# Fitting a helical minibinder to Neudesin

The binder covers a surface of human Neudesin where aromatic and aliphatic side chains from several helices and loops form a hydrophobic patch, bordered by lysines and acidic residues. The binder has 63 residues and lays its first helix across this patch.

Target sequence: GQTPRPAERGPPVRLFTEEELARYGGEEEDQPIYLAVKGVVFDVTSGKEFYGRGAPYNALTGKDSTRGVAKMSLDPADLTHDTTGLTAKELEALDEVFTKVYKAKYPIVGYTARRILNEDGSPNLDFKPEDQPHFDIKDEF

Starting binder: NLEKKIQKLFFFMMIQMEKFEAMIEKFKKKKKSEKTFIKELIKFLKSFLKKFIEMLEEILEEL

Predicted starting complex, target first:
Amino acid sequence: GQTPRPAERGPPVRLFTEEELARYGGEEEDQPIYLAVKGVVFDVTSGKEFYGRGAPYNALTGKDSTRGVAKMSLDPADLTHDTTGLTAKELEALDEVFTKVYKAKYPIVGYTARRILNEDGSPNLDFKPEDQPHFDIKDEF
Amino acid sequence: NLEKKIQKLFFFMMIQMEKFEAMIEKFKKKKKSEKTFIKELIKFLKSFLKKFIEMLEEILEEL
């Protein structure tokens, strides 16, 4: 029989609980600033003029703000992962921002528990990490 | 209400600023020729202005 090759592995996948993610909401200048979109946690520290303490969009940090990004909203009710009731247009906007802003500009540092785990706490077998090849290769000459 | 619609407009503009910054960074890393970059910038600006005007028209129609 054929033995499968061991899976190629990148760095360990870091899981963030809501409590853990909340620690990175930009309250302390010497801590990184994290924000989750579609369950993917991004380090947005390089964008602190947008996301830092006192900055206009700080409210998105320290949590999964998928809904707020999709709706372009900072309402407290929209600062959540929940995409229930979003229109097709809002879901398209979410995917565009996810790809063209967050995956393009900010390194992934982990994933939320909701993305990695099922409701019962078992591993989500459909989970696949996002790639960012432009962060994994040396700058060109 | 009007305040929320204006906030949404500013959010949209912030997103466009971030997209533009990403485009600039790719150009600075010499991933693209100057001609290719300018063509992409033109496409970006056309899309941005179309969506921005649409959002303003929606606000106007609800007033």

All structures and changes in binding described here are predicted, and none has been measured. Each variant is made from the best design so far, the incumbent, and compared with it. Substitutions always refer to the binder.

## The first helix across the hydrophobic patch

What happens when F11I and K29N enter the first helix together? Computed binding goes down sharply. Binder Phe11 nestles among target Tyr57, Leu60, Met72, Ser73 and Leu74, whereas binder Lys29 has no lasting partner. The variant cannot be placed reliably, but the likelier cause is that short, β-branched isoleucine fills the ring's pocket poorly.

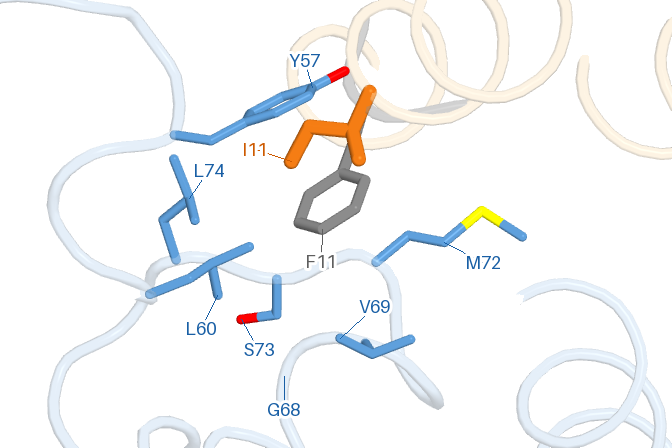
F11I, with the old side chain in gray, the new one in orange and target residues, including Tyr57, Leu60 and Met72, in blue. Throughout, dashed lines are the polar contacts of just the one model drawn; some don't hold up in repeat predictions, and the text doesn't count them.

How does K8W, about a turn earlier in the helix, fare? It comes out far behind in the prediction. Binder Lys8 lies against target Met72, and with tryptophan no dependable binding mode emerges. A flexible lysine may fit beside this loop where a rigid double ring cannot.

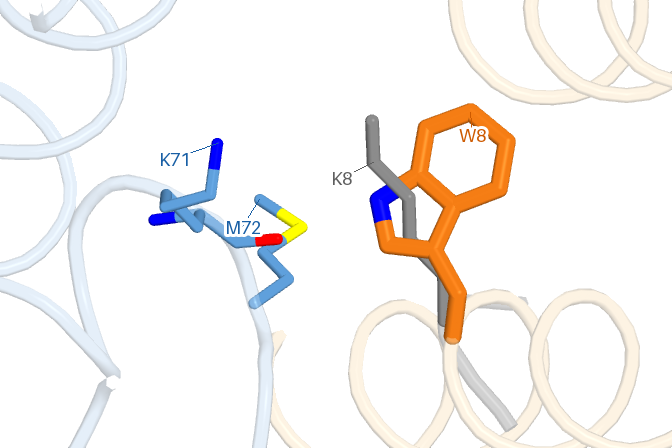
K8W beside target Lys71 and Met72.

What do M17N and K19D do in the middle of the helix? They are computed to be strongly unfavorable. Binder Met17 touches target Phe50, while binder Lys19 forms a salt bridge with target Glu96 and rests against Lys100 and Val101. The variant's placement is uncertain. Both replacements are short, polar and relatively poor helix formers, so either could be responsible.

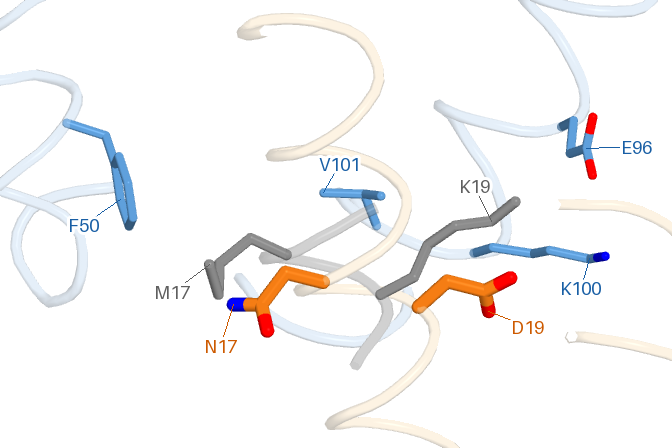
K19D and M17N with target Phe50, Glu96, Lys100 and Val101.

What follows from pairing F11W with A22G? Computed binding drops steeply. Binder Phe11 starts in its pocket and Ala22 against target Lys105, but the variant yields no trustworthy contacts for comparison. Tryptophan may overfill the pocket, glycine may loosen the helix, or both.

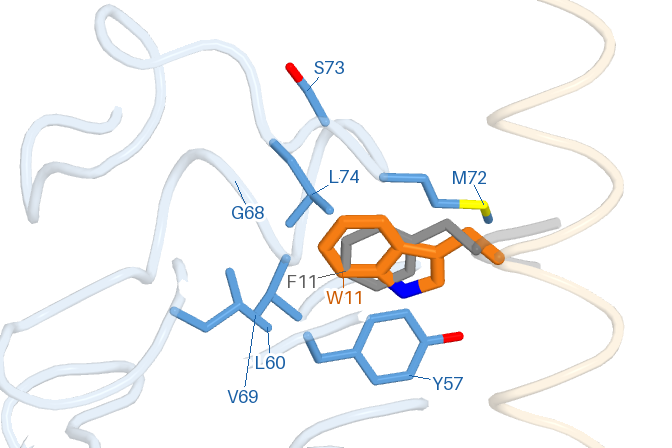
F11W among target residues including Tyr57, Leu60, Met72 and Leu74.

How does K8F compare with the incumbent? It falls far behind in the prediction, so the starting design stays. The contact between binder Lys8 and target Met72 again gives way to an uncertain complex. Both aromatic substitutions here were made alone, which suggests that this position is ill suited to rings despite its hydrophobic neighbor.

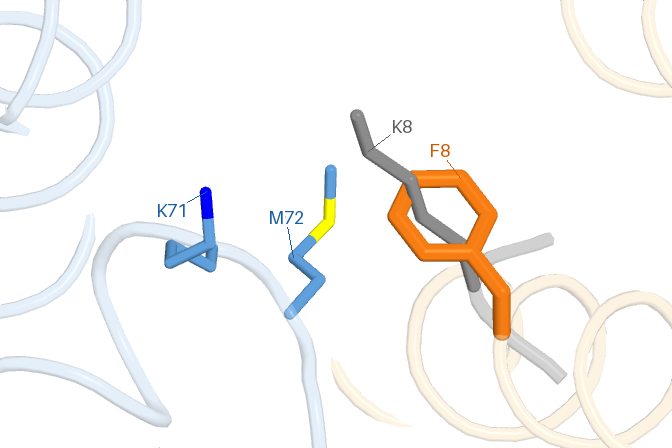
K8F next to target Lys71 and Met72.

What is the effect of I15L with A22V? Computed binding goes up, and this variant becomes the incumbent. Binder Leu15 keeps isoleucine's contact with target Val97 and also reaches Met72. Binder Val22 keeps target Lys105 and adds Ala104. These modest changes in shape appear to improve the packing, though neither can be credited alone.

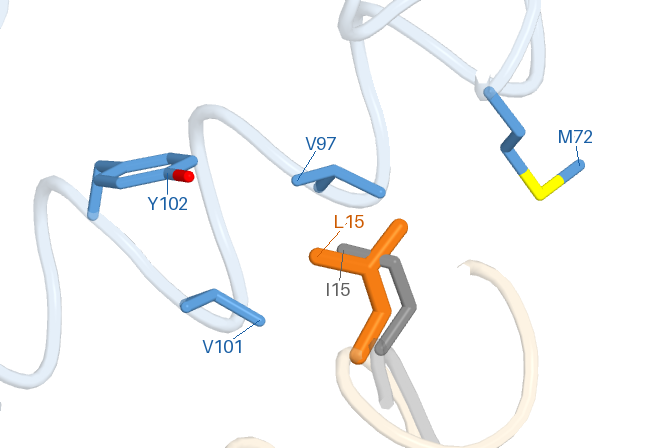
I15L with target Met72, Val97, Val101 and Tyr102.

Where do F11M and E18Q leave the design? Computed binding is about level, and neither is kept. Binder Met11 reproduces the contacts of Phe11, perhaps because its long, flexible chain adapts to the pocket. Binder Gln18 loses the salt bridge to target Lys105 but retains hydrogen bonds to Tyr51 and Tyr106, suggesting that the charge is dispensable.

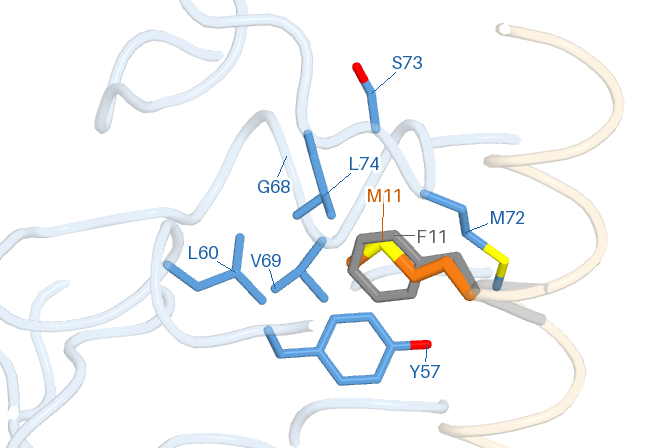
F11M among target residues including Tyr57, Leu60, Met72 and Ser73.

## The far end of the first helix

What comes of K28R, late in the first helix, with T36E in the second? The pair is computed to be unfavorable and is dropped. Neither position steadily touches the target before or after. Elsewhere, binder Leu15 loses target Met72 and binder Lys19 loses Val101, while contacts appear with target His134 and Asp139. The contacts do not show how the substitutions cause this.

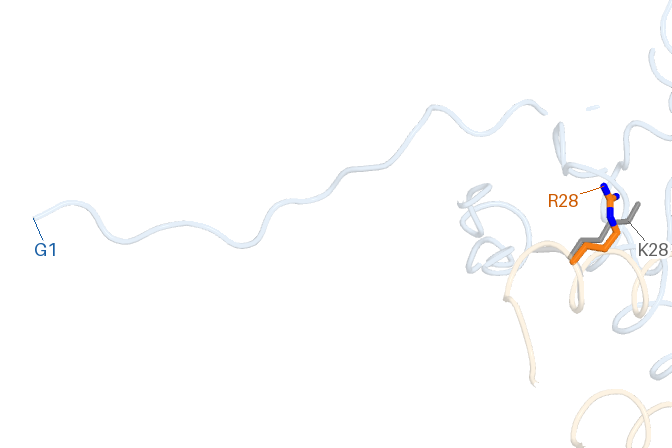
K28R with target Gly1.

And K26F together with K28H? The prediction is essentially unchanged, so the incumbent stands. Binder position 26 trades contact with target Ile137 for His134, and position 28 still has no steady partner. Exchanging one peripheral contact for another seems to matter little.

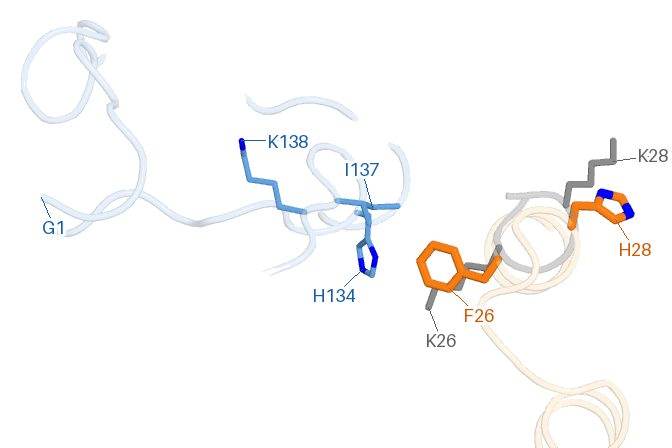
K26F and K28H with target Gly1, His134, Ile137 and Lys138.

## Around the target's aromatic residues

What does F10G do, early in the first helix? It comes out slightly ahead in the prediction and is carried forward. Binder position 10 has a backbone hydrogen bond to target Tyr57, which survives removal of the ring. Neighboring binder Phe11 gains contact with target Gly68, so the smaller residue may let it settle further into its pocket.

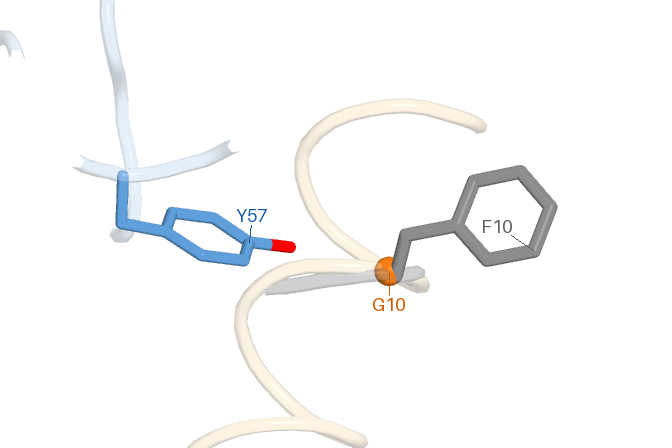
F10G beside target Tyr57.

How does the design respond to M13L with E18Q? Computed binding holds roughly steady, and the incumbent remains. Binder position 13 makes no persistent contact as either residue. Binder Gln18 again keeps the hydrogen bonds to target Tyr51 and Tyr106 while giving up the salt bridge to Lys105, at no evident cost.

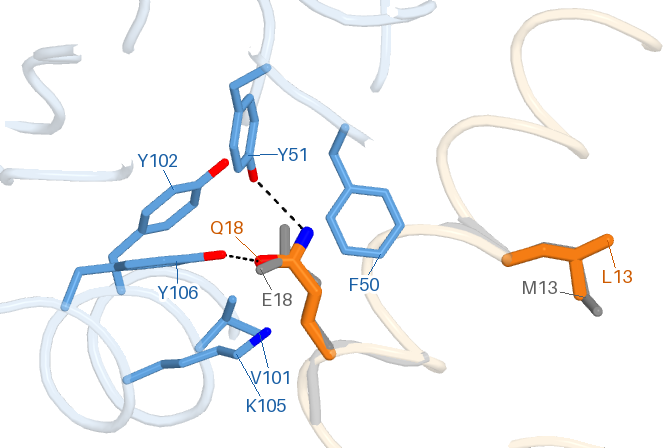
E18Q and M13L with target residues including Phe50, Tyr51, Lys105 and Tyr106.

What results from F12L and E21Y? Computed binding goes down by a wide margin. Binder Leu12 still touches target Met72, as Phe12 did. Binder Tyr21 meets target Phe50 and removes a like-charge approach to Glu49, but gives up a salt bridge to Lys105.

Other pairings also disappear: binder Phe11 with target Gly68, binder Leu15 with target Met72, and the salt bridge from binder Lys19 to target Glu96. The cost may therefore be spread across the interface, and it cannot be assigned to one substitution.

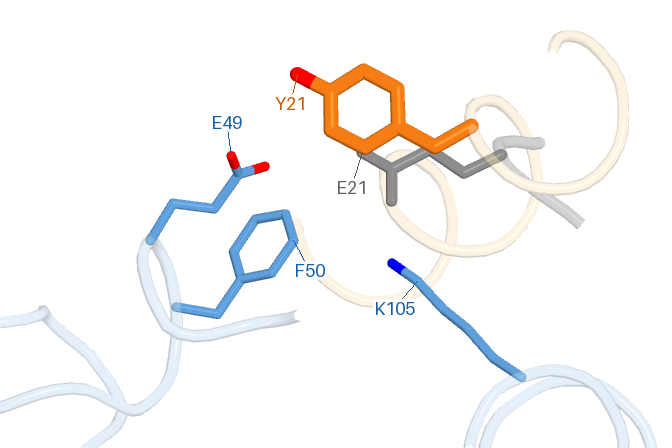
E21Y with target Glu49, Phe50 and Lys105.

## The middle of the first helix and the charged rim

How does F20E fare on its own? It probably comes out behind in the prediction and is not kept. Neither side chain holds a contact with the target, although neighboring binder Lys19 moves from target Val101 toward Glu96. Phe20 might support the binder's own fold, but the interface offers no clear explanation.

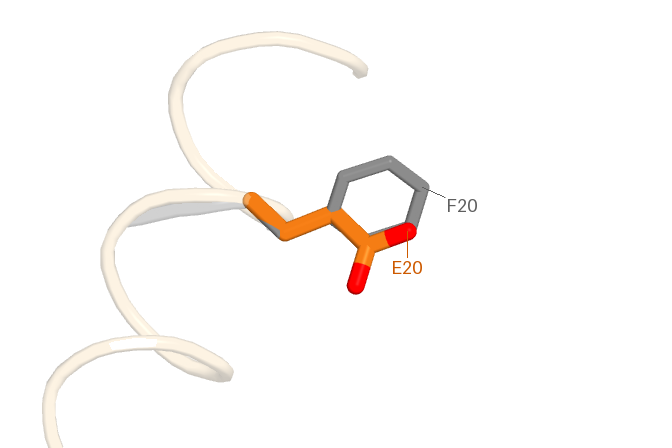
F20E, with no target residue near enough to be drawn.

What happens with F11N and K19P? Computed binding goes down, and the incumbent stays. The binder shifts on the target, with Asn11 retaining only target Leu74 from the pocket, and binder Pro19 touching target Val101 but losing Glu96 and Lys100. The hydrogen bond from binder Gly10 to target Tyr57 also goes. A small polar residue probably suits the pocket poorly, and proline may distort the helix.

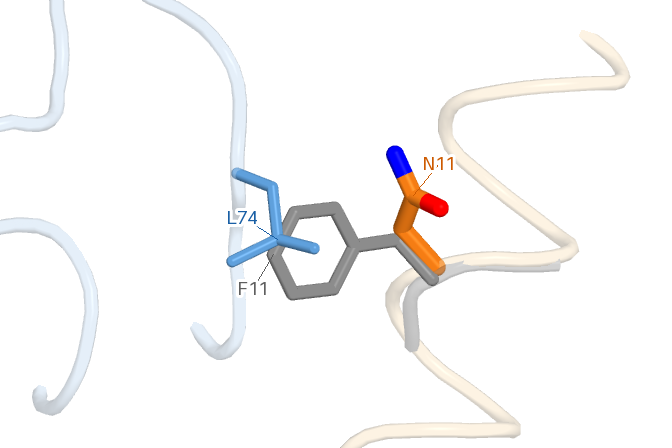
F11N near target Leu74, with the old binder superimposed on the new pose.

What do E18V and K19Y bring? They are computed to be slightly favorable, and both join the incumbent. Binder Val18 gives up glutamate's hydrogen bonds and salt bridge but lies against target Phe50, Val101 and Lys105. Binder Tyr19 stays against target Lys100 and loses Glu96 and Val101.

Meanwhile, binder Leu15 gains target Val101, and binder Glu25 forms a salt bridge with target Lys105. Polar groups must shed water to pair at an interface, so nonpolar packing may compensate for the lost bonds. The share due to each substitution is unknown.

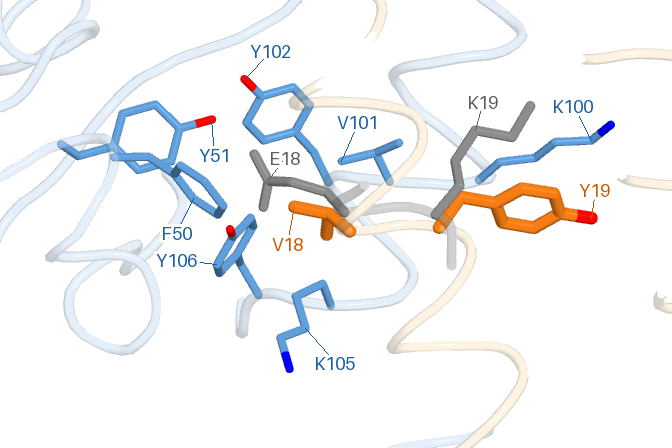
E18V and K19Y with target residues including Phe50, Lys100, Val101 and Lys105.

How do V18Q and Y19E compare at the same positions? They finish about even with the incumbent in the prediction and are not adopted. Binder Gln18 restores hydrogen bonds to target Tyr51 and Tyr106, and binder Glu19 still rests on target Lys100. The newly gained contacts of binder Leu15 and Glu25 lapse, so the changes may cancel. Since glutamate is tolerated here, negative charge alone is unlikely to explain the earlier result with K19D.

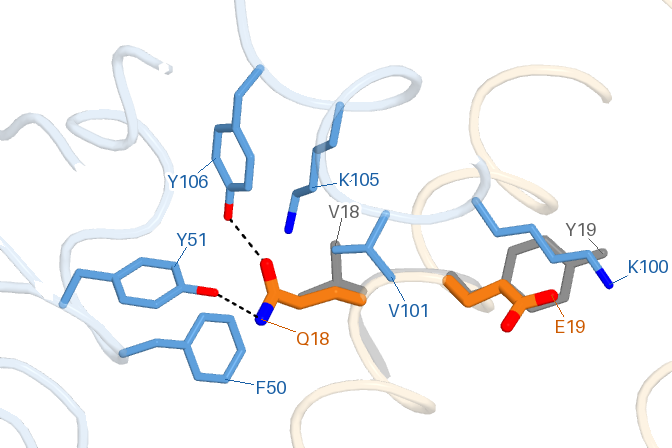
V18Q and Y19E with target residues including Tyr51, Lys100 and Tyr106.

## The interface as a whole

The best design carries F10G, I15L, E18V, K19Y and A22V. It comes out far ahead of the start in the prediction, with a confidently modelled interface.

Final binder: NLEKKIQKLGFFMMLQMVYFEVMIEKFKKKKKSEKTFIKELIKFLKSFLKKFIEMLEEILEEL

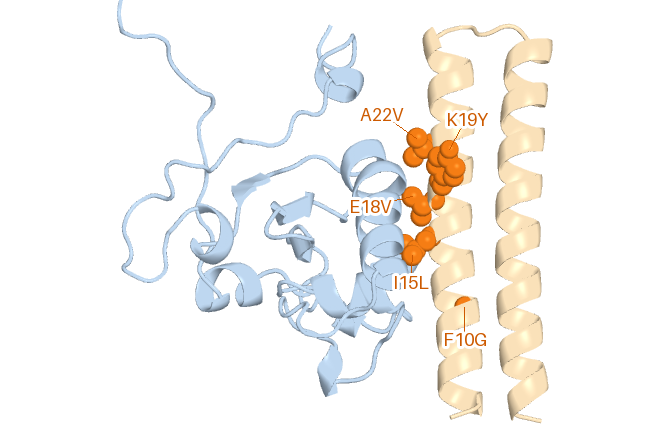
The final complex, with the target in pale blue, the binder in pale orange and side chains that differ from the start as orange spheres.

The predictions favor a helix with a closely fitted hydrophobic face. Binder position 11 fills the pocket around target Tyr57, Leu60 and Met72, where phenylalanine fits and methionine appears tolerated. Binder Met14 and Met17 cover target Phe50. Leucine at binder position 15 and valine at 22, favored as a pair, extend the packing to target Met72 and Ala104. Position 10 binds through the backbone, and glycine is slightly preferred to phenylalanine.

Binder positions 18 and 19 are more permissive, accepting valine with tyrosine or glutamine with glutamate. At the rim, binder Lys4 and Lys51 pair with target Asp75 and Glu96, respectively, and binder Glu21 and Glu25 with target Lys105, although no variant isolates these salt bridges.

The predictions argue against aromatic rings in place of binder Lys8, and probably against glutamate at 20. With the caution that they were tried only in pairs, they also disfavor isoleucine, tryptophan or asparagine at 11, poor helix formers at 17, 19 and 22, F12L with E21Y, and K28R with T36E.